A tyrosine, the second of an adjacent pair, stands on a helical stretch of the target, with polar residues to one side and small, oily ones to the other. The target is a DUF1659 domain-containing protein from Tepidibacter, possibly just one domain of it, and the binder is a 116-residue nanobody. Nothing here is measured in a laboratory: structures and outcomes alike are computed.

Target sequence: MAVVKIPKESLIKLTFSLGLDEHGKEILRKKSLSHVKNDATDDNIYYVAKGISGLQQHTLMDVVRQDNSSLSE

Starting design: QVQLVESGGGLVQPGGRLRLSCAASGFTSSLNLMQWYRQSPGTERELVAAIALNVDWSDYGDSVKGRFTISRDNAKTTVYLEMNSLKPEDTATYYCSAIQESRQYWGRGTQVTVSS

The predicted pose of the binder on its target:
């Protein structure tokens, strides 16, 4: 019996810049979004991240998509 | 193709409330983001609230936080803006917007006027 891969919900990890500190270094804030549907496209996820950046007026520095799957028979 | 239809605008007294609706159609799977913007004459559009449709996230601009609530219909692509404790400063044309496949779509707007 063959092993099957069953997709699970994804996790999205975002990194924003809040600007520079008193030493000229980027102040970074990280945020995770859970319960991402497995049929969400990379474009869709990226533009959600851009929307969050615009509403909070923080610069979007990085978007990481972490996909999960279970293996079973 | 996405189509957005706003409703629920009107004239209301200060301290009052309104509920705006935005009915979206033409969406395929993997819906992105729906937003409410507002604009008064002579100003740029201000992003007021946003809700993601395929992740659990929503947020608000500072000027409305605590007074406005964005929500969505569980079974439909309809988004609501509950506006409480309305102030004359909230007077504007309110636009529904949606982002799908890197394109931003706009409704025609609904007028909200807060005046005695």
């Amino acid at each position: 019996m063959a092993v099957v891969k069953i997709p699970k919900e994804s996790l999205i990890k975002l990194t924003f810049s809040l600007g520079l500190d008193e030493h000229g270094k980027e102040i970074l804030r990280k945020k995770s979004l859970s319960h991402v549907k497995n049929d969400a496209t990379d474009d869709n996820i990226y533009y959600v991240a851009k929307g969050i950046s615009g509403l909070q007026q923080h610069t979007l520095m990085d978007v990481v998509r972490q996909d999960n799957s279970s293996l079973s028979e | 193709q996405v189509q957005l239809v706003e409703s629920g605008g009107g004239l209301v007294q200060p301290g009052g409330r309104l509920r705006l609706s935005c009915a979206a159609s033409g969406f395929t799977s993997s819906l992105n983001l729906m937003q409410w913007y507002r604009q008064s004459p002579g100003t740029e559009r201000e992003l007021v609230a946003a809700i993601a449709l395929n992740v659990d996230w929503s947020d608000y601009g500072d000027s409305v936080k605590g007074r406005f609530t964005i929500s969505r219909d569980n079974a439909k692509t309809t988004v609501y803006l509950e506006m409480n404790s309305l102030k004359p400063e909230d007077t504007a044309t309110y636009y529904c917007s949606a982002i799908q496949e890197s394109r931003q779509y706009w409704g025609r707007g609904t007028q909200v006027t807060v005046s005695s």

Residues are numbered sequentially along each chain, not by an antibody scheme. Each variant is made from the best design so far and compared with it. At first that is the starting design, which has no reliably modelled position on the target.

## Glutamate in CDR1

Does L to E at binder position 33 make the predicted association with the target less stable?

Result: Yes, it becomes less stable. An oily side chain gives way to a charged one, but neither design docks convincingly, so no contact explains the loss.

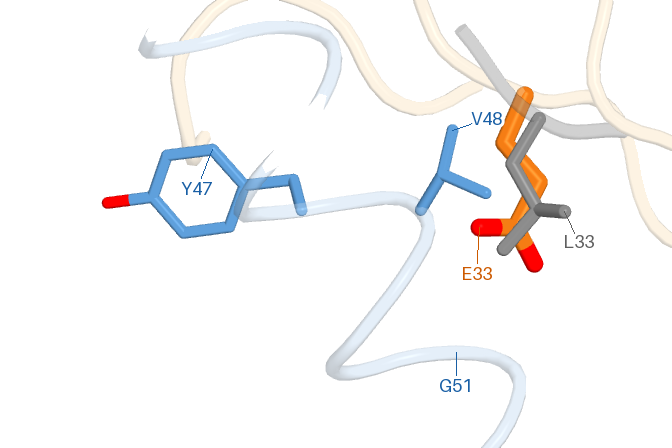
L to E at position 33 near target Y47, V48 and G51, with the old side chain gray, the new one orange and target residues blue. Only one of the repeated predictions is pictured each time, with dashes for its possible hydrogen bonds; some don't hold up in repeat predictions, and the text doesn't count them.

## Serine in CDR3

How does the variant with E to S at position 101 compare in predicted affinity?

Result: It closely matches the best design so far. Shortening the side chain and removing its charge leaves the binding geometry unresolved, and the starting design stays.

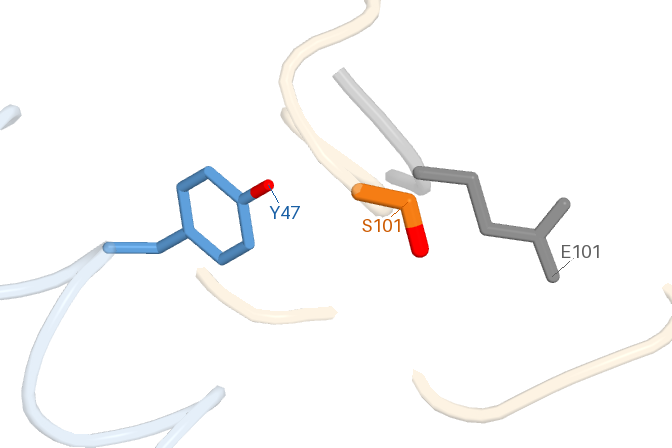
E to S at position 101 near target Y47, with the old binder laid onto the new pose.

## Glutamine and leucine

Would L to Q at position 33, with W to L at position 57 in CDR2, be predicted to mature affinity?

Result: No, the pair erodes it. Both substitutions reduce hydrophobic surface, but with no trustworthy complex and no separate tests, neither can be singled out.

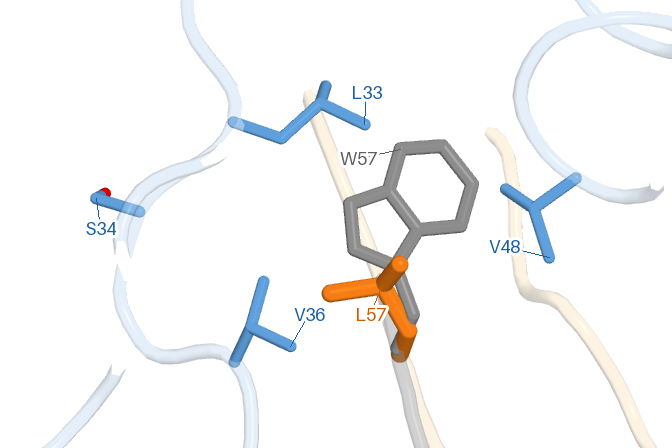
W to L at position 57 near target L33, S34, V36 and V48, with the old binder laid onto the new pose.

## Histidine in CDR1

Does L to H at position 33 improve predicted binding?

Result: No, it is a regression. The placement remains uncertain, although a pattern is forming: this position seems to prefer leucine to polar side chains.

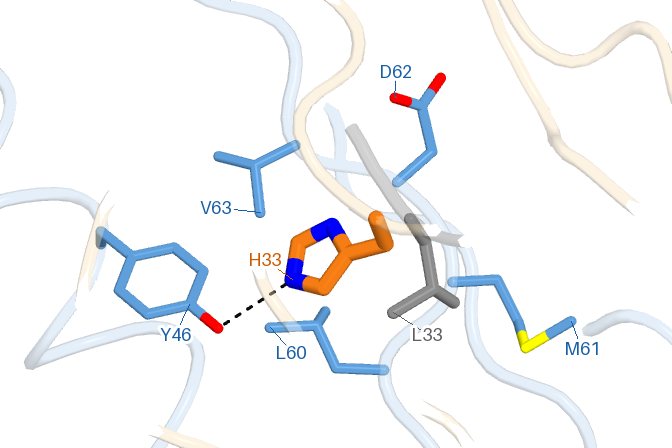
L to H at position 33 near target Y46, L60, M61, D62 and V63, with the old binder laid onto the new pose.

## Phenylalanine in CDR1

Does N to F at position 32 lose or gain predicted affinity?

Result: Neither, to any clear degree. An aromatic ring in place of the small amide does not settle the binder on the target, and it is not kept.

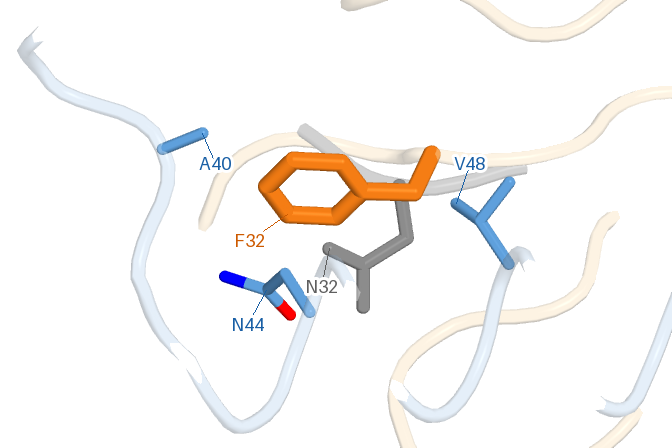
N to F at position 32 near target A40, N44 and V48.

## Arginine and glutamate

Is L to R at position 33, with D to E at position 56 in CDR2, expected to enhance affinity, reduce it or leave it alone?

Result: It is predicted to reduce affinity. There are again no dependable contacts to read. The loss fits the other replacements of binder L33, but position 56 may contribute.

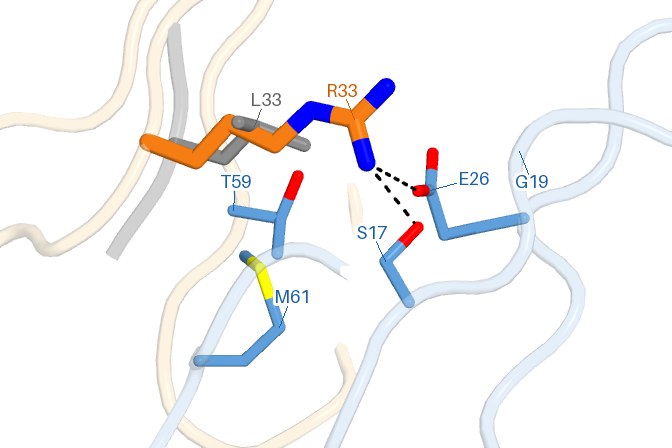
L to R at position 33 near target S17, G19, E26, T59 and M61, with the old binder laid onto the new pose.

## Leucine in CDR2

Does A to L at position 52 make the predicted association less stable?

Result: No, it becomes far more stable, and this variant is now the best design so far. A well-defined complex appears, in which binder L52 rests against the target's L33, a strand residue. Leucine plausibly reaches a hydrophobic surface that alanine is too short to cover.

In this complex the binder's own L33 lies against V48, G51 and I52 of the target helix. That oily setting may be why polar replacements fared poorly.

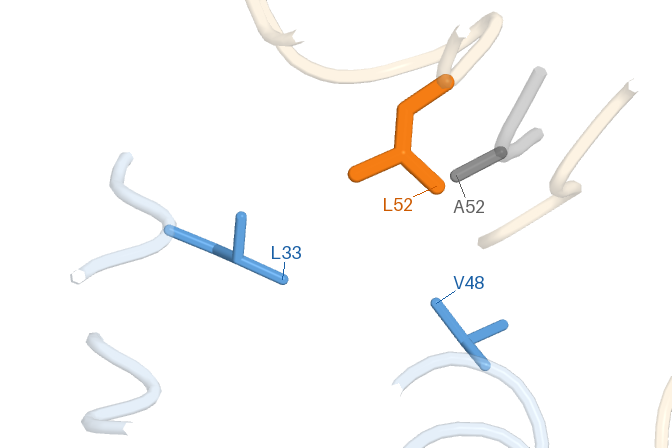
A to L at position 52 near target L33 and V48.

## Proline in CDR1

How does the variant with S to P at position 29 compare in predicted affinity?

Result: It falls short of the best design so far. Binder S29 hydrogen-bonds to target N44, whereas proline has no hydroxyl and only grazes target K37. Binder S30 also loses its contacts with target K37 and D39, suggesting that the rigid proline disturbs the loop. Farther away, a hydrogen bond to target Q56 passes from the backbone of binder Y60 to binder D59.

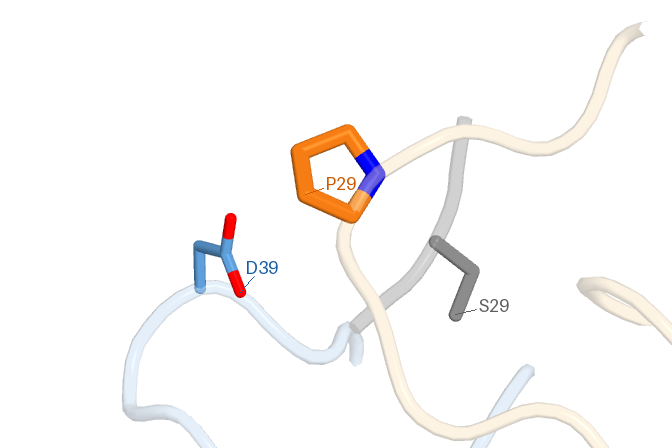
S to P at position 29 near target D39, with the old binder laid onto the new pose.

## Histidine and tryptophan

Would S to H at position 30, with L to W at position 33, be predicted to mature affinity?

Result: No, the pair erodes it severely, and the binder no longer has a credible placement. Before the change, binder S30 leans on target K37 and hydrogen-bonds to D39, while binder L33 fits against target V48, G51 and I52. Either larger ring could crowd its site, and this variant cannot tell them apart.

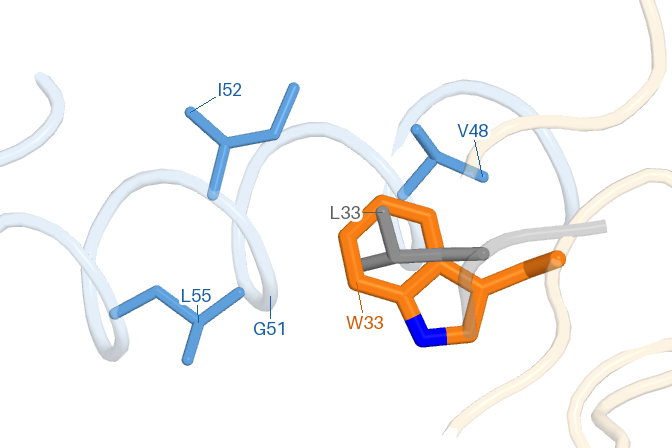
L to W at position 33 near target V48, G51, I52 and L55.

## Aspartate and valine

Does E to D at position 101, with S to V at position 102, improve predicted binding?

Result: No, it is neither better nor worse, and the pair is not kept. Binder E101 hydrogen-bonds to target T41 and lies against T41 and N44, while the shorter D101 makes only glancing contacts. Binder V102 retains serine's contact with target Y47 and adds D43, so loss and gain may cancel.

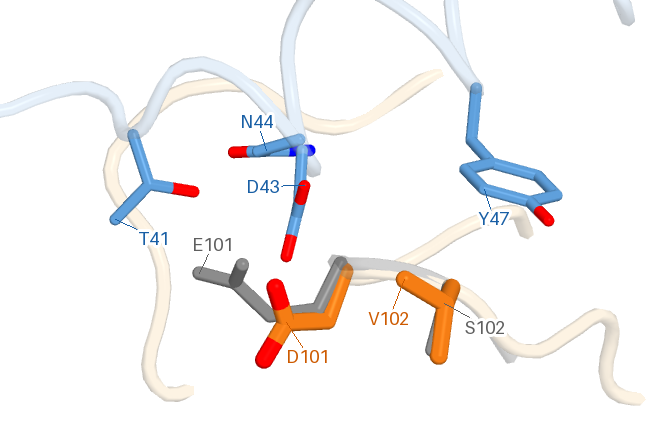
E to D at position 101 and S to V at position 102 near target T41, D43, N44 and Y47.

## Tryptophan in CDR1

Does L to W at position 31 lose or gain predicted affinity?

Result: It loses a great deal. Binder L31 nestles against target I45 and V48 while its backbone hydrogen-bonds to N44. Tryptophan spreads onto target L33, V36 and A40 as well, but that bond disappears. The ring probably pushes the backbone out of place, so touching more of the target need not mean fitting it better.

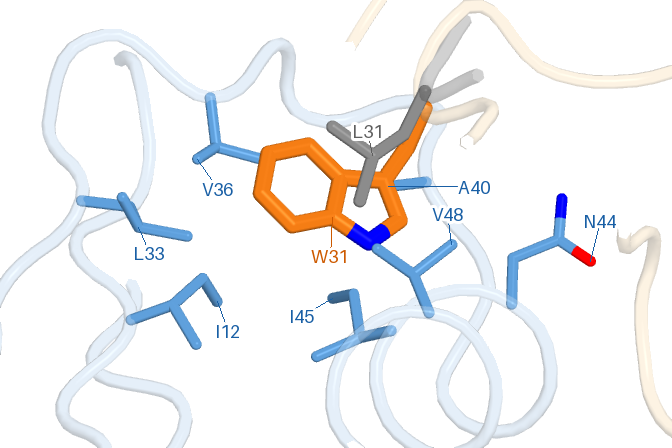
L to W at position 31 near target I12, L33, V36, A40, N44, I45 and V48.

## Tyrosine in CDR2

Is D to Y at position 59 expected to enhance affinity, reduce it or leave it alone?

Result: It is predicted to reduce affinity sharply. Binder D59 forms a salt bridge with target K31 and sits against L55, and with tyrosine the modelled complex becomes unreliable. Lost charge, added bulk or both could be responsible.

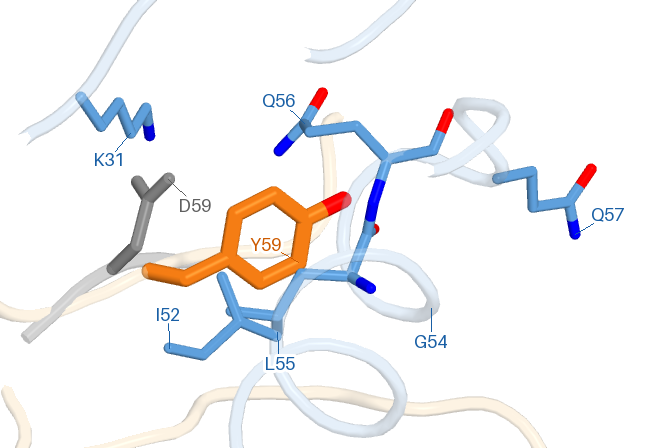
D to Y at position 59 near target K31, I52, G54, L55, Q56 and Q57, with the variant laid onto the earlier design's pose.

## Serine within CDR3

Does Q to S at position 100 make the predicted association less stable?

Result: No, it becomes more stable, and the substitution joins L52 in the best design so far. Both side chains only brush target N44, so the benefit appears indirect. Binder I99 now meets target V48, and binder S102 gains contact with D43 and a backbone hydrogen bond to N44, although binder E101 loses its bond to T41. A smaller residue may let CDR3 settle closer to the helix.

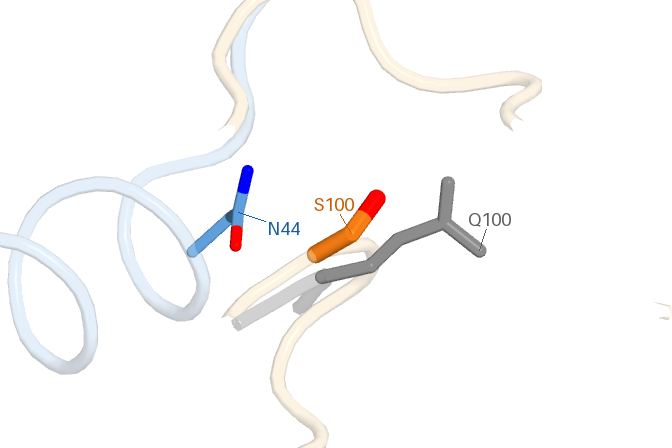
Q to S at position 100 near target N44.

## Isoleucine in CDR2

How does the variant with V to I at position 55 compare in predicted affinity?

Result: It closely matches the best design so far, and valine stays. The contact moves from target L33 to the loop residues H35 and V36, apparently an even exchange.

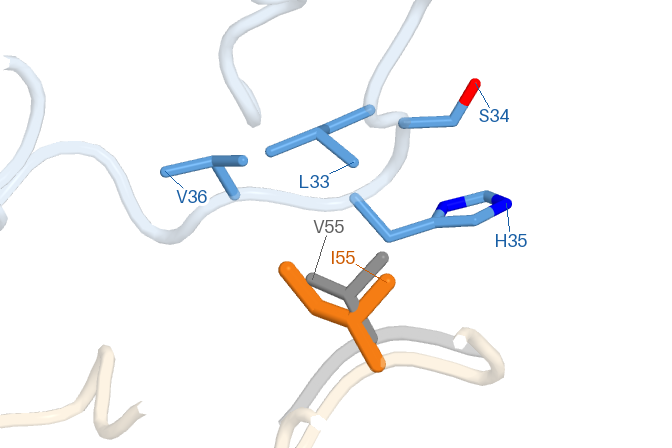
V to I at position 55 near target L33, S34, H35 and V36.

## Phenylalanine and isoleucine

Would V to F at position 55, with S to I at position 102, be predicted to mature affinity?

Result: No, the pair erodes it. Binder F55 extends from target L33 to H35 and V36, but binder W57 loses contact with target L55. Binder I102 still lies on target D43 and Y47, yet lacks serine's hydrogen bonds to N44. Binder E101 also gives up its backbone bond to N44, though it regains its bond to T41, and both it and L31 now rest against N44. The lost bonds may outweigh the new contacts, but either substitution could be the cause.

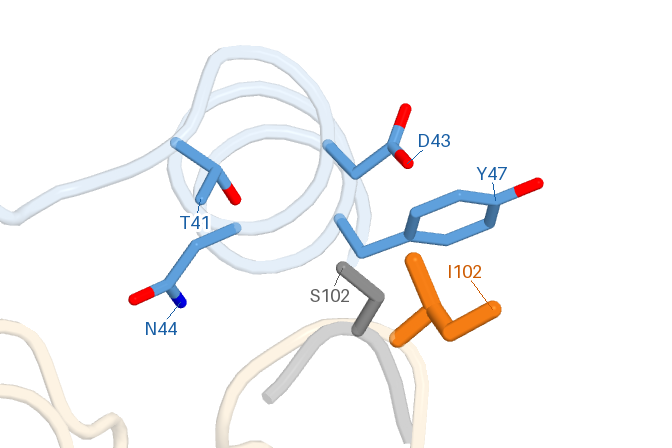
S to I at position 102 near target T41, D43, N44 and Y47.

## Histidine at position 35

Does Q to H at position 35, in CDR1, improve predicted binding?

Result: No, it is a regression. Binder Q35 only skims target G51, and histidine makes no lasting contact. Nearby, binder L47 leaves target G54, binder A50 leaves target L55, and the hydrogen bond to target Q56 shifts from binder Y60 to D59. Glutamine may matter by supporting its neighbours.

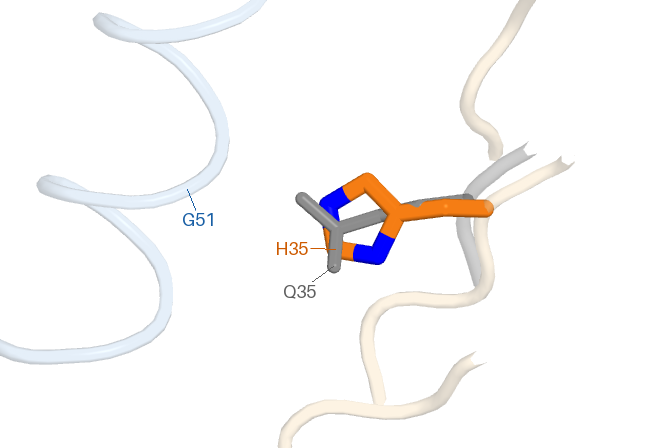
Q to H at position 35 near target G51.

## Aspartate and alanine

Does E to D at position 101, with S to A at position 102, lose or gain predicted affinity?

Result: It gains affinity, and both substitutions are kept. Both binder positions retain their backbone hydrogen bonds to target N44, and A102 still lies against target D43 and Y47. Serine's side-chain bond to the N44 backbone is gone, so the contacts do not explain the gain. The earlier variant with D101 had different residues at 100 and 102, so neither substitution can take the credit alone.

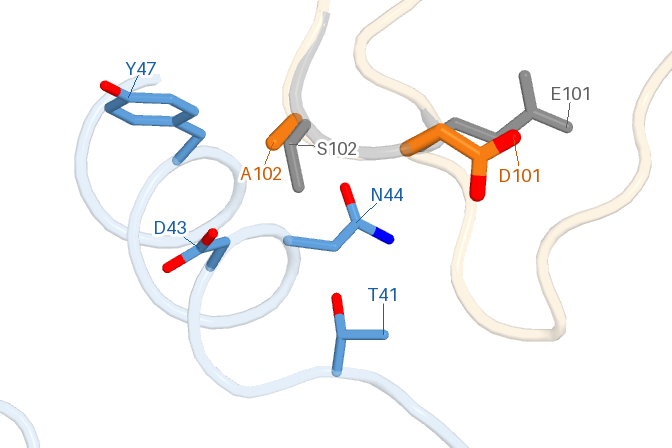
S to A at position 102 and E to D at position 101 near target T41, D43, N44 and Y47.

## What this target wants

The best design overall carries A to L at position 52, Q to S at 100, E to D at 101 and S to A at 102. It is predicted to bind far better than the starting design, with a confidently modelled interface.

Final design: QVQLVESGGGLVQPGGRLRLSCAASGFTSSLNLMQWYRQSPGTERELVAAILLNVDWSDYGDSVKGRFTISRDNAKTTVYLEMNSLKPEDTATYYCSAISDARQYWGRGTQVTVSS

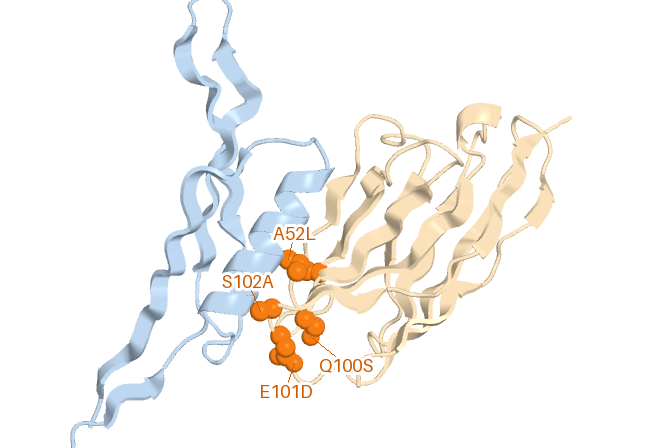
The whole final complex, with the target pale blue, the binder pale orange and the side chains that differ from the start as orange spheres.

The predictions favor medium-sized hydrophobic side chains on the target's oily face. Binder L31 covers target I45 and V48, binder L33 covers V48, G51 and I52, and binder L52, the source of the large gain, meets target L33. Binder W57, I99, L47 and A50 extend this surface, and position 55 accepts valine or isoleucine.

They also favor a polar rim centred on target N44, which hydrogen-bonds to binder S29 and the backbones of L31, D101 and A102. Binder S30 bonds to target D39, and the Y60 backbone to target Q56. Compact residues at 100 to 102 appear to suit the helix around target N44 and Y47. Aspartate is preferred to tyrosine at 59, although in the final model it rests on target L55 without the K31 salt bridge.

The predictions argue against polar or charged residues at binder position 33, proline at 29, tryptophan at 31, histidine at 35 and tyrosine at 59. Paired increases in bulk, at 30 and 33 or at 55 and 102, are also disfavored. They favor filling the hydrophobic face while leaving the backbone free to reach target N44.